# Mutations in a nanobody designed against a DUF3224 domain-containing protein

The target is a bacterial DUF3224 domain-containing protein, and the sequence used may represent a single domain of it. The binder is a 125-residue nanobody (VHH).

Target sequence: MATGKQVGEFSLKATSITLTPGPGGSVLVQGNFEGTSAAFGAILRTATFVSVGAKSGTFSVCAAAYLENGDTLTGNGQGTFESIGRHKWRLQELIDISDGRTFAVEGEIDLAARSWTGKIFERN

Starting nanobody: QVQLVESGGGVVQPGRSLRLSCAASGSINSIAIIGWYRQAPGKQRELVASILIVLRKTNYADSVKGRFTISRDNSKNTMYLQMNSLKPEDTAVYYCYAMKYSSGYGPGAERIDYWGQGTQVTVSS

The predicted pose of the binder on its target:
Amino acid sequence: MATGKQVGEFSLKATSITLTPGPGGSVLVQGNFEGTSAAFGAILRTATFVSVGAKSGTFSVCAAAYLENGDTLTGNGQGTFESIGRHKWRLQELIDISDGRTFAVEGEIDLAARSWTGKIFERN
Amino acid sequence: QVQLVESGGGVVQPGRSLRLSCAASGSINSIAIIGWYRQAPGKQRELVASILIVLRKTNYADSVKGRFTISRDNSKNTMYLQMNSLKPEDTAVYYCYAMKYSSGYGPGAERIDYWGQGTQVTVSS
């Protein structure tokens, strides 16, 4: 689902997962992730995940990138996830960056590895 | 606060069609999910169809795939469920549903669910 040139990628690990009781017996799932990108430096992400049906859902994310030159970028995004089996999910995301750019992100979460990996694309 | 108003329910014979409408009003920015659930007598409420707004992905219950189509008219803030080839097992109260993130993004996002009042669909000879 990429729409433009790949401008980066990231590899993150979960540092914590928070489950919060919600209305009607629901559980709000929030994850914190950190890692690196060759293009964007150190990356932190916090996401809230909401399932719809058995296999898919939506998420909201706040992200920060700490570039090697000392600059900081932040981003706010939303996306979708879908199960690809064995507690793995394919993710697709649009994220608005503090410098005015918008990126498309395609990713995967693997629960066994506690990982979120992704590829970052220009939006055309 | 979001308000959802359904219309279009009724009694139809098997094999016929109905189209449900759901008009949304209020603070509808940041809606992330819109969709339809149904509840038959004696059963739990189940998802029928949904749209995940940010990438416009649709989902359908297996029992309705190929027969039902969810769609949306952003200019009217209205969502539709086209129900073709109706069967007696589709008989249920159908509820319009929306979910929004109250804070927008990341750690501050709170899930807020909104439900319509429901509209009865009865499929019988």

The site consists mostly of β-strand residues, including target T48, V50, T58, S60, Q78 and T80, together with the loop residue V52. The starting nanobody covers it mainly with CDR2 and CDR3, assisted by I33 in CDR1 and L47 in the framework. Numbering is sequential along each chain and follows no antibody scheme.

All structures and effects on binding come from computational prediction, and none has been measured. Each design is compared with the parent sequence, meaning the best one found up to that point.

## L52->I, Y101->W and P107->G

Engineered into the starting nanobody, L52->I, Y101->W and P107->G are predicted to tighten binding. In CDR2, I52 keeps the leucine's contacts with target V52, G57 or T80 in part, retaining G57 and T80 while exchanging V52 for T58. In CDR3, W101 gives up the tyrosine's hydrogen bond to the target T58 backbone, but still covers V50, T58, F59, S60 and Q78 and now reaches T48. G107 only grazes the surface, losing the proline's packing on target T46 and its backbone hydrogen bond to Q30.

Elsewhere, binder R111 gains contact with target P23, and binder Y105 stops packing against N76, G77 and Q78. The broader indole ring may suit this strand face, although no mutation can be credited individually. This design becomes the parent sequence.

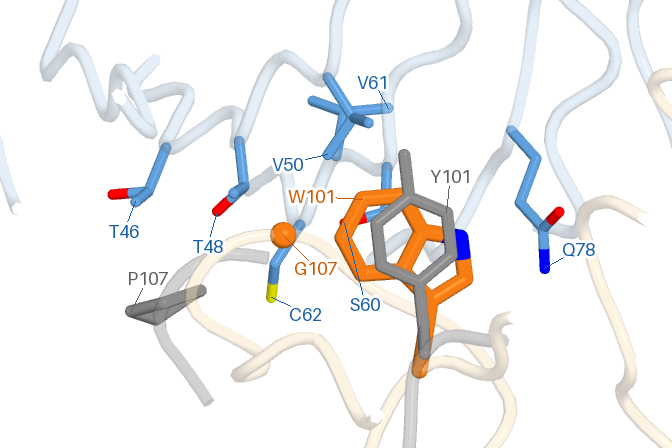
Y101->W and P107->G, with old side chains in gray, new ones in orange and target residues, including T46, T48, V50 and S60, in blue. In every panel, a dashed line is a polar contact in that particular model; only those that persist from model to model count as bonds in the text.

## I33->N

Modelling I33->N suggests much poorer binding. Binder I33 rests against target V52 and T58, whereas the asparagine variant cannot be placed reliably on the target. A polar amide is probably a poor partner for the methyl groups of these residues. The mutation is discarded.

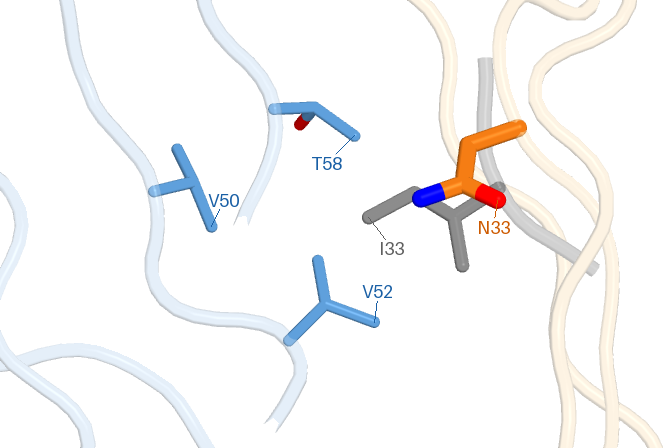
I33->N beside target V50, V52 and T58.

## V54->T and D113->F

Predicted binding under V54->T and D113->F is severely impaired, and no dependable complex emerges. In the parent sequence, V54 lies against target Q78 and G79, while D113 in CDR3 just brushes P23. Threonine preserves valine's shape but puts a hydroxyl into a packed contact, and phenylalanine replaces a peripheral charge with a large ring. Either could be responsible, and neither is kept.

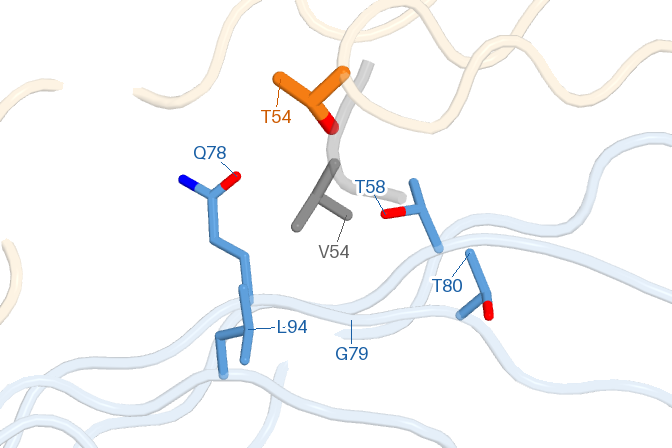
V54->T near target Q78, G79 and T80.

## K57->Q, Y105->T and G106->V

Together, K57->Q, Y105->T and G106->V are expected to loosen binding greatly, leaving the binding mode uncertain. Binder K57 lies along target T80 in the parent sequence, Y105 skims N76 and Q78, and G106 skims C62. The mutations remove a charge, remove an aromatic ring and put a branched side chain where glycine may allow the loop to turn. Their effects cannot be separated, and the parent sequence stands.

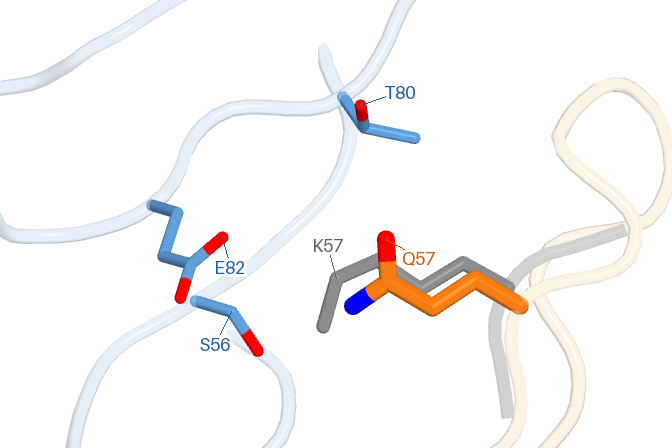
K57->Q, superposed on the parent pose, with target S56, T80 and E82.

## V54->A

The model for V54->A points to much weaker binding. Alanine makes no consistent target contact where valine meets Q78 and G79, and the neighboring binder L55 loses its contact with target Q92. A backbone hydrogen bond gained between binder G107 and target Q30 does not compensate. Valine's methyl groups appear to fill the space over target G79, which has no side chain, so V54 is retained.

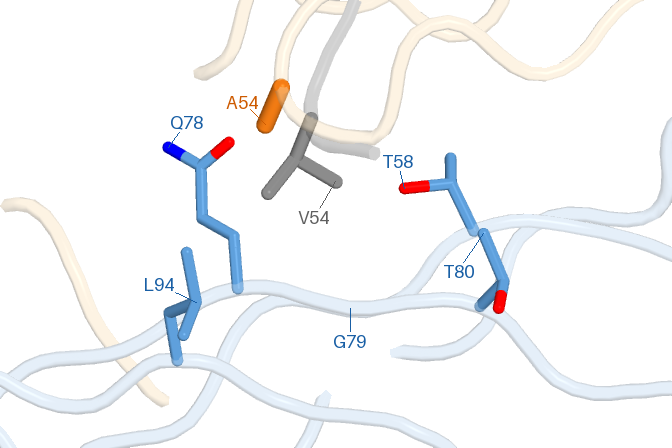
V54->A near target Q78, G79 and L94.

## S50->A

Computed binding under S50->A is improved. Serine and alanine at this CDR2 position both make only marginal contact with target V52, so the contacts do not explain the gain. Removing a hydroxyl beside a nonpolar residue may help. A50 joins the parent sequence.

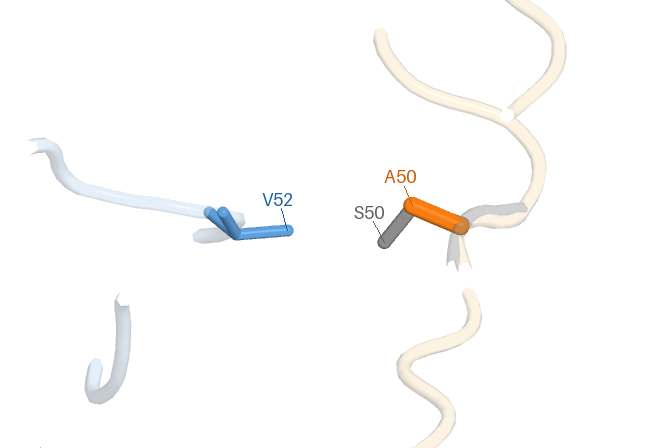
S50->A beside target V52.

## K57->R and R111->E

Introducing K57->R and R111->E sharply weakens predicted binding, with no reliable placement of the nanobody. In the current parent model, K57 lies on target T80 and forms a salt bridge with E82, while R111 packs against L28 and V50. Arginine at 57 keeps the charge but changes its geometry. Glutamate at 111 is shorter and would bring a negative charge close to hydrophobic residues. The design does not distinguish these explanations and is set aside.

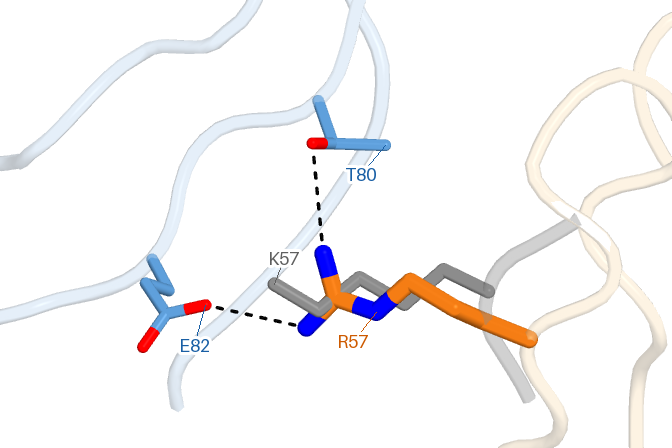
K57->R with target T80 and E82.

## A50->Y

Modelling A50->Y indicates far poorer binding. The parent alanine is only just in contact with target V52, and the tyrosine variant yields no trustworthy pose. Since both serine and alanine are accommodated, the likely problem is a lack of room for the ring. A50 stays.

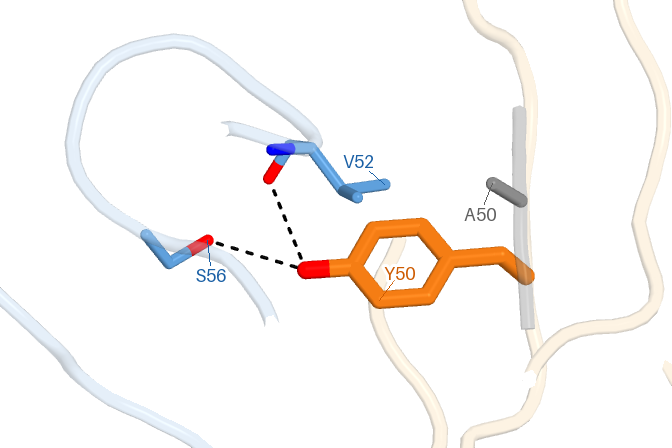
A50->Y near target V52 and S56.

## I52->N

Binding under I52->N is predicted to be strongly impaired. Binder I52 spans target V52, G57, T58 and T80 in this parent model, but with asparagine the complex is no longer well defined. Leucine and isoleucine both pack here, which suggests that the patch needs an aliphatic side chain and cannot satisfy a buried amide. The parent sequence is unchanged.

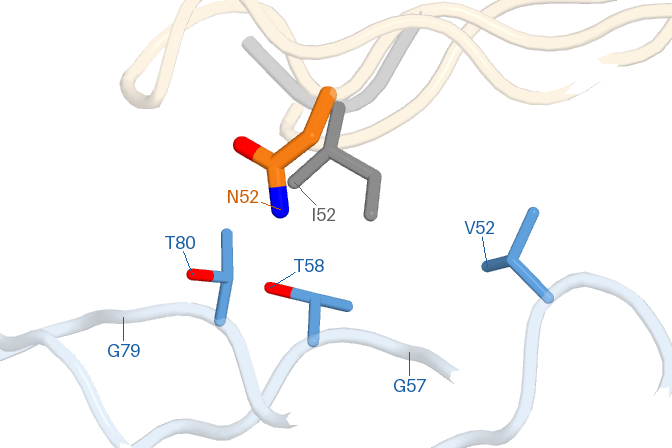
I52->N, superposed on the parent pose, with target V52, G57, T58 and T80.

## I33->L, V54->Y and G107->A

Built into the parent sequence, I33->L, V54->Y and G107->A greatly loosen modelled binding, and no credible pose results. The mutations alter the branching against target V52 and T58, place a large ring at the Q78 and G79 contact, and add a methyl group near T46 and C62. Crowding by tyrosine is a plausible but untested cause. None is carried forward.

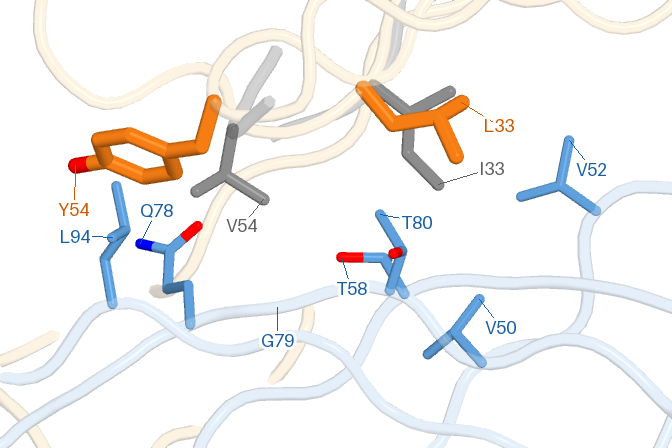
V54->Y and I33->L, superposed on the parent pose, with target V52, T58, Q78 and G79.

## G107->E and G108->L

The prediction for G107->E and G108->L is much poorer binding. The parent glycines lie lightly over the target, G107 near T46 and C62, and G108 near Q30, T46 and T48. L108 does pack against target T46, but E107 finds no stable partner. Losing consecutive glycines may restrict CDR3 at a cost that the added contact cannot repay. Both glycines are retained.

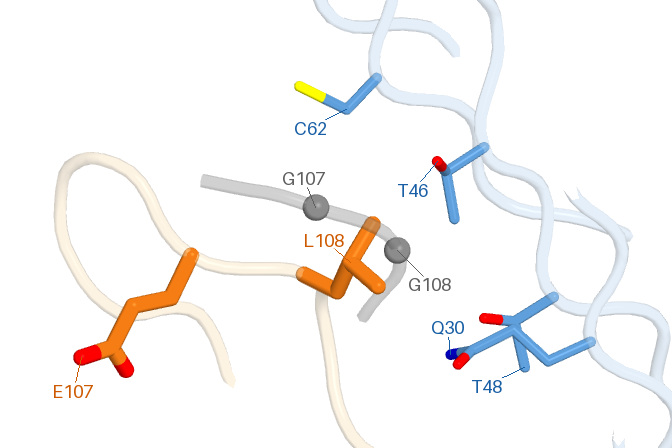
G108->L and G107->E near target Q30, T46, T48 and C62.

## I52->T and G107->P

Expected binding under I52->T and G107->P is markedly impaired. T52 keeps only the contact with target T80, losing V52, G57 and T58. P107 restores the starting residue and its packing on target T46. The loss of coverage at binder position 52 is the more evident defect and agrees with the asparagine result, although proline may contribute. The design is not adopted.

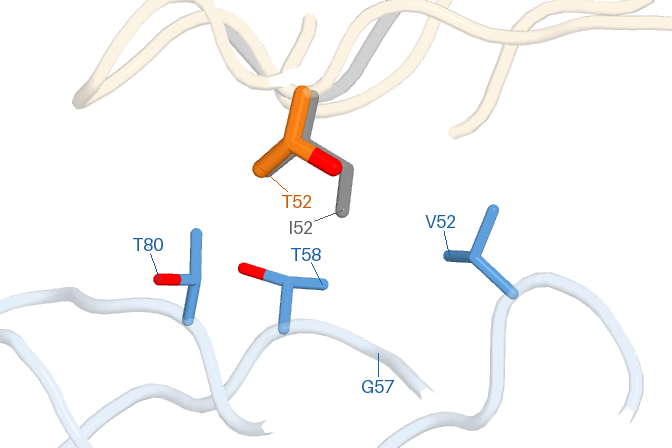
I52->T with target V52, G57, T58 and T80.

## I52->T, K57->S and D113->E

Combining I52->T, K57->S and D113->E is predicted to loosen binding severely, and the nanobody has no well-supported position. Threonine again reduces the nonpolar surface available to target V52, G57 and T58, and serine cannot replace lysine's salt bridge to E82. D113->E lengthens an acidic side chain at the rim near target P23. The CDR2 changes seem the likelier cause, and the parent sequence is kept.

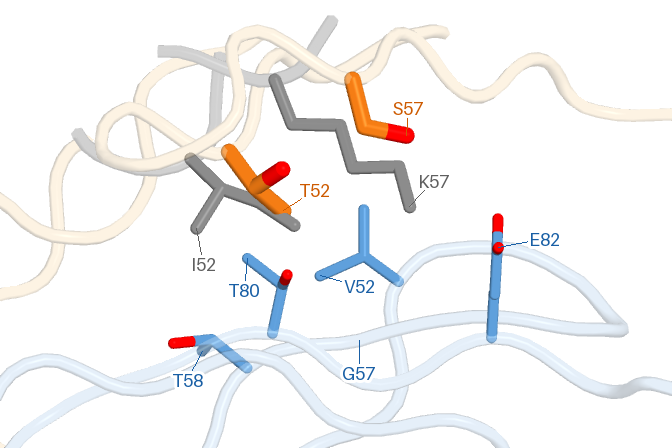
I52->T and K57->S with target V52, T58, T80 and E82.

## I33->V, V54->L and G107->V

Modelling I33->V, V54->L and G107->V suggests far weaker binding. V33 preserves the contacts with target V52 and T58. L54 keeps Q78 but trades G79 for L94, and V107 merely grazes Q30 and T46. These modest contact changes do not readily account for so large a loss, though leucine may fit poorly over G79 or valine may constrain CDR3. The design is dropped.

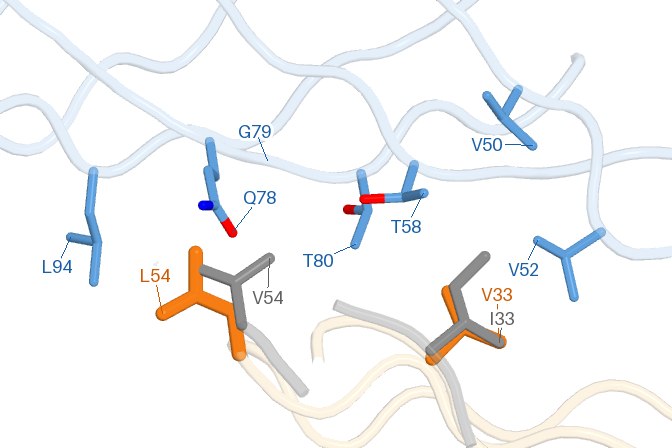
V54->L and I33->V with target V52, T58, Q78, G79 and L94.

## I33->V and D113->E

Predicted binding under I33->V and D113->E is improved. V33 stays against target V52 but no longer reaches T58, and E113, like the aspartate, only brushes P23. No new contact explains the gain, and it cannot be assigned to either mutation. Each appeared earlier in a much poorer design, which suggests that the accompanying mutations caused those losses. Both enter the parent sequence.

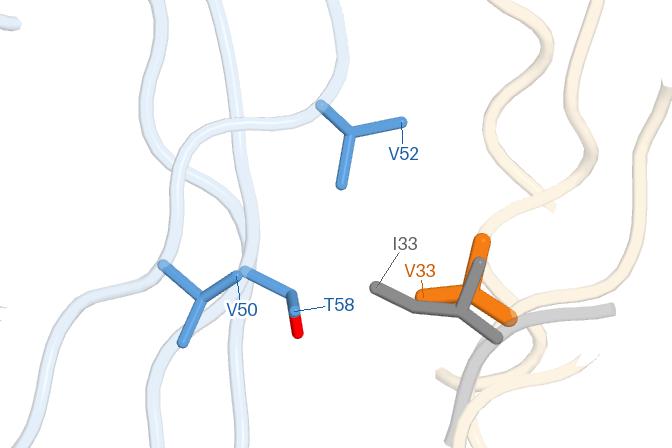
I33->V beside target V50, V52 and T58.

## L55->Q and K57->I

Engineered into the parent sequence, L55->Q and K57->I greatly loosen computed binding. Q55 leaves the leucine's contacts with target Q92 and L94 for T80. I57 loses the salt bridge to target E82 and only skims S56 and T80.

The nanobody also shifts. Binder L47 loses target V52, and binder V54 loses Q78 and G79. In exchange, binder Y37 meets target P23, binder N59 packs on V52, and the binder A109 backbone forms a hydrogen bond to T48. L55 and K57 probably help hold CDR2 in register, and both are kept.

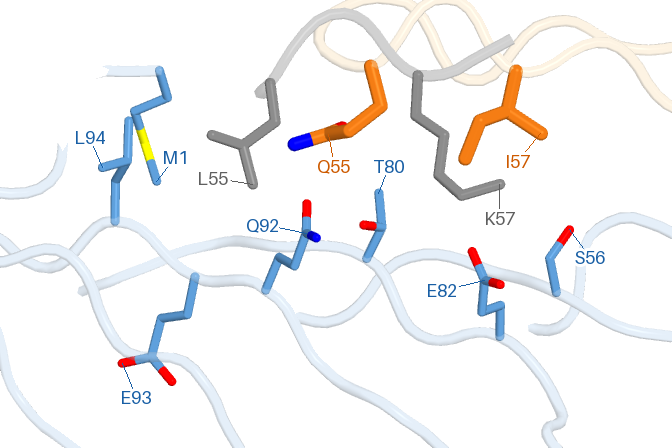
L55->Q and K57->I with target T80, E82, Q92 and L94.

## The best design and what the target favors

The best design carries I33->V, S50->A, L52->I, Y101->W, P107->G and D113->E. Its interface is modelled with confidence, and its predicted binding is far better than that of the starting nanobody.

Final nanobody: QVQLVESGGGVVQPGRSLRLSCAASGSINSIAVIGWYRQAPGKQRELVAAIIIVLRKTNYADSVKGRFTISRDNSKNTMYLQMNSLKPEDTAVYYCYAMKWSSGYGGGAERIEYWGQGTQVTVSS

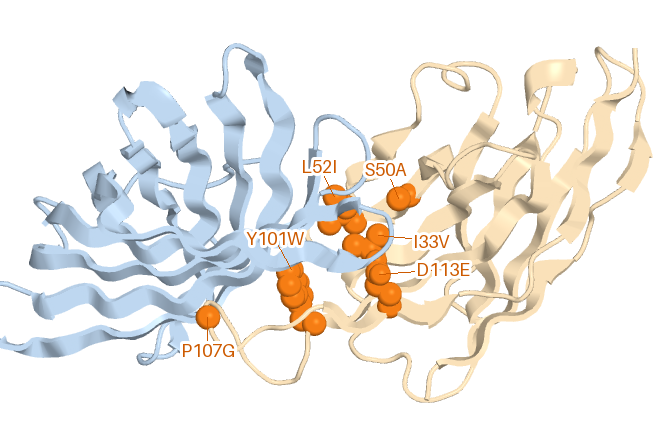
The final complex, with the target in pale blue, the binder in pale orange and side chains that differ from the start as orange spheres.

The predictions favor closely fitted aliphatic side chains in and around CDR2. Binder I52 covers target V52, G57, T58 and T80, V54 sits over Q78 and G79, and L55 meets Q92 and L94. Target V52 is also flanked by binder V33, L47 and a small residue at position 50, preferably alanine. Polar contacts complete this region: binder K57 pairs with target E82, and binder N59 forms hydrogen bonds with S56 and the V52 backbone. Every design replacing K57 fares much worse, although each also carries other mutations.

In CDR3, the favored arrangement has a broad aromatic, W101, across target T48, V50, T58, F59, S60 and Q78. Binder M99 and R111 add packing on target V50, R111 also covers L28, and Y105 lies on N76 and G77. Glycines at binder positions 106 to 108 appear to let the loop approach closely, with backbone hydrogen bonds from G106 to target T48 and S60 and from G107 to Q30.

The single mutations argue most directly against a polar amide at binder position 33 or 52, a bulky ring at 50 and truncation at 54. The combined mutations add weaker evidence against threonine at 52, any other replacement of V54, changes to L55, K57 or R111, and side chains added to the glycine stretch of CDR3.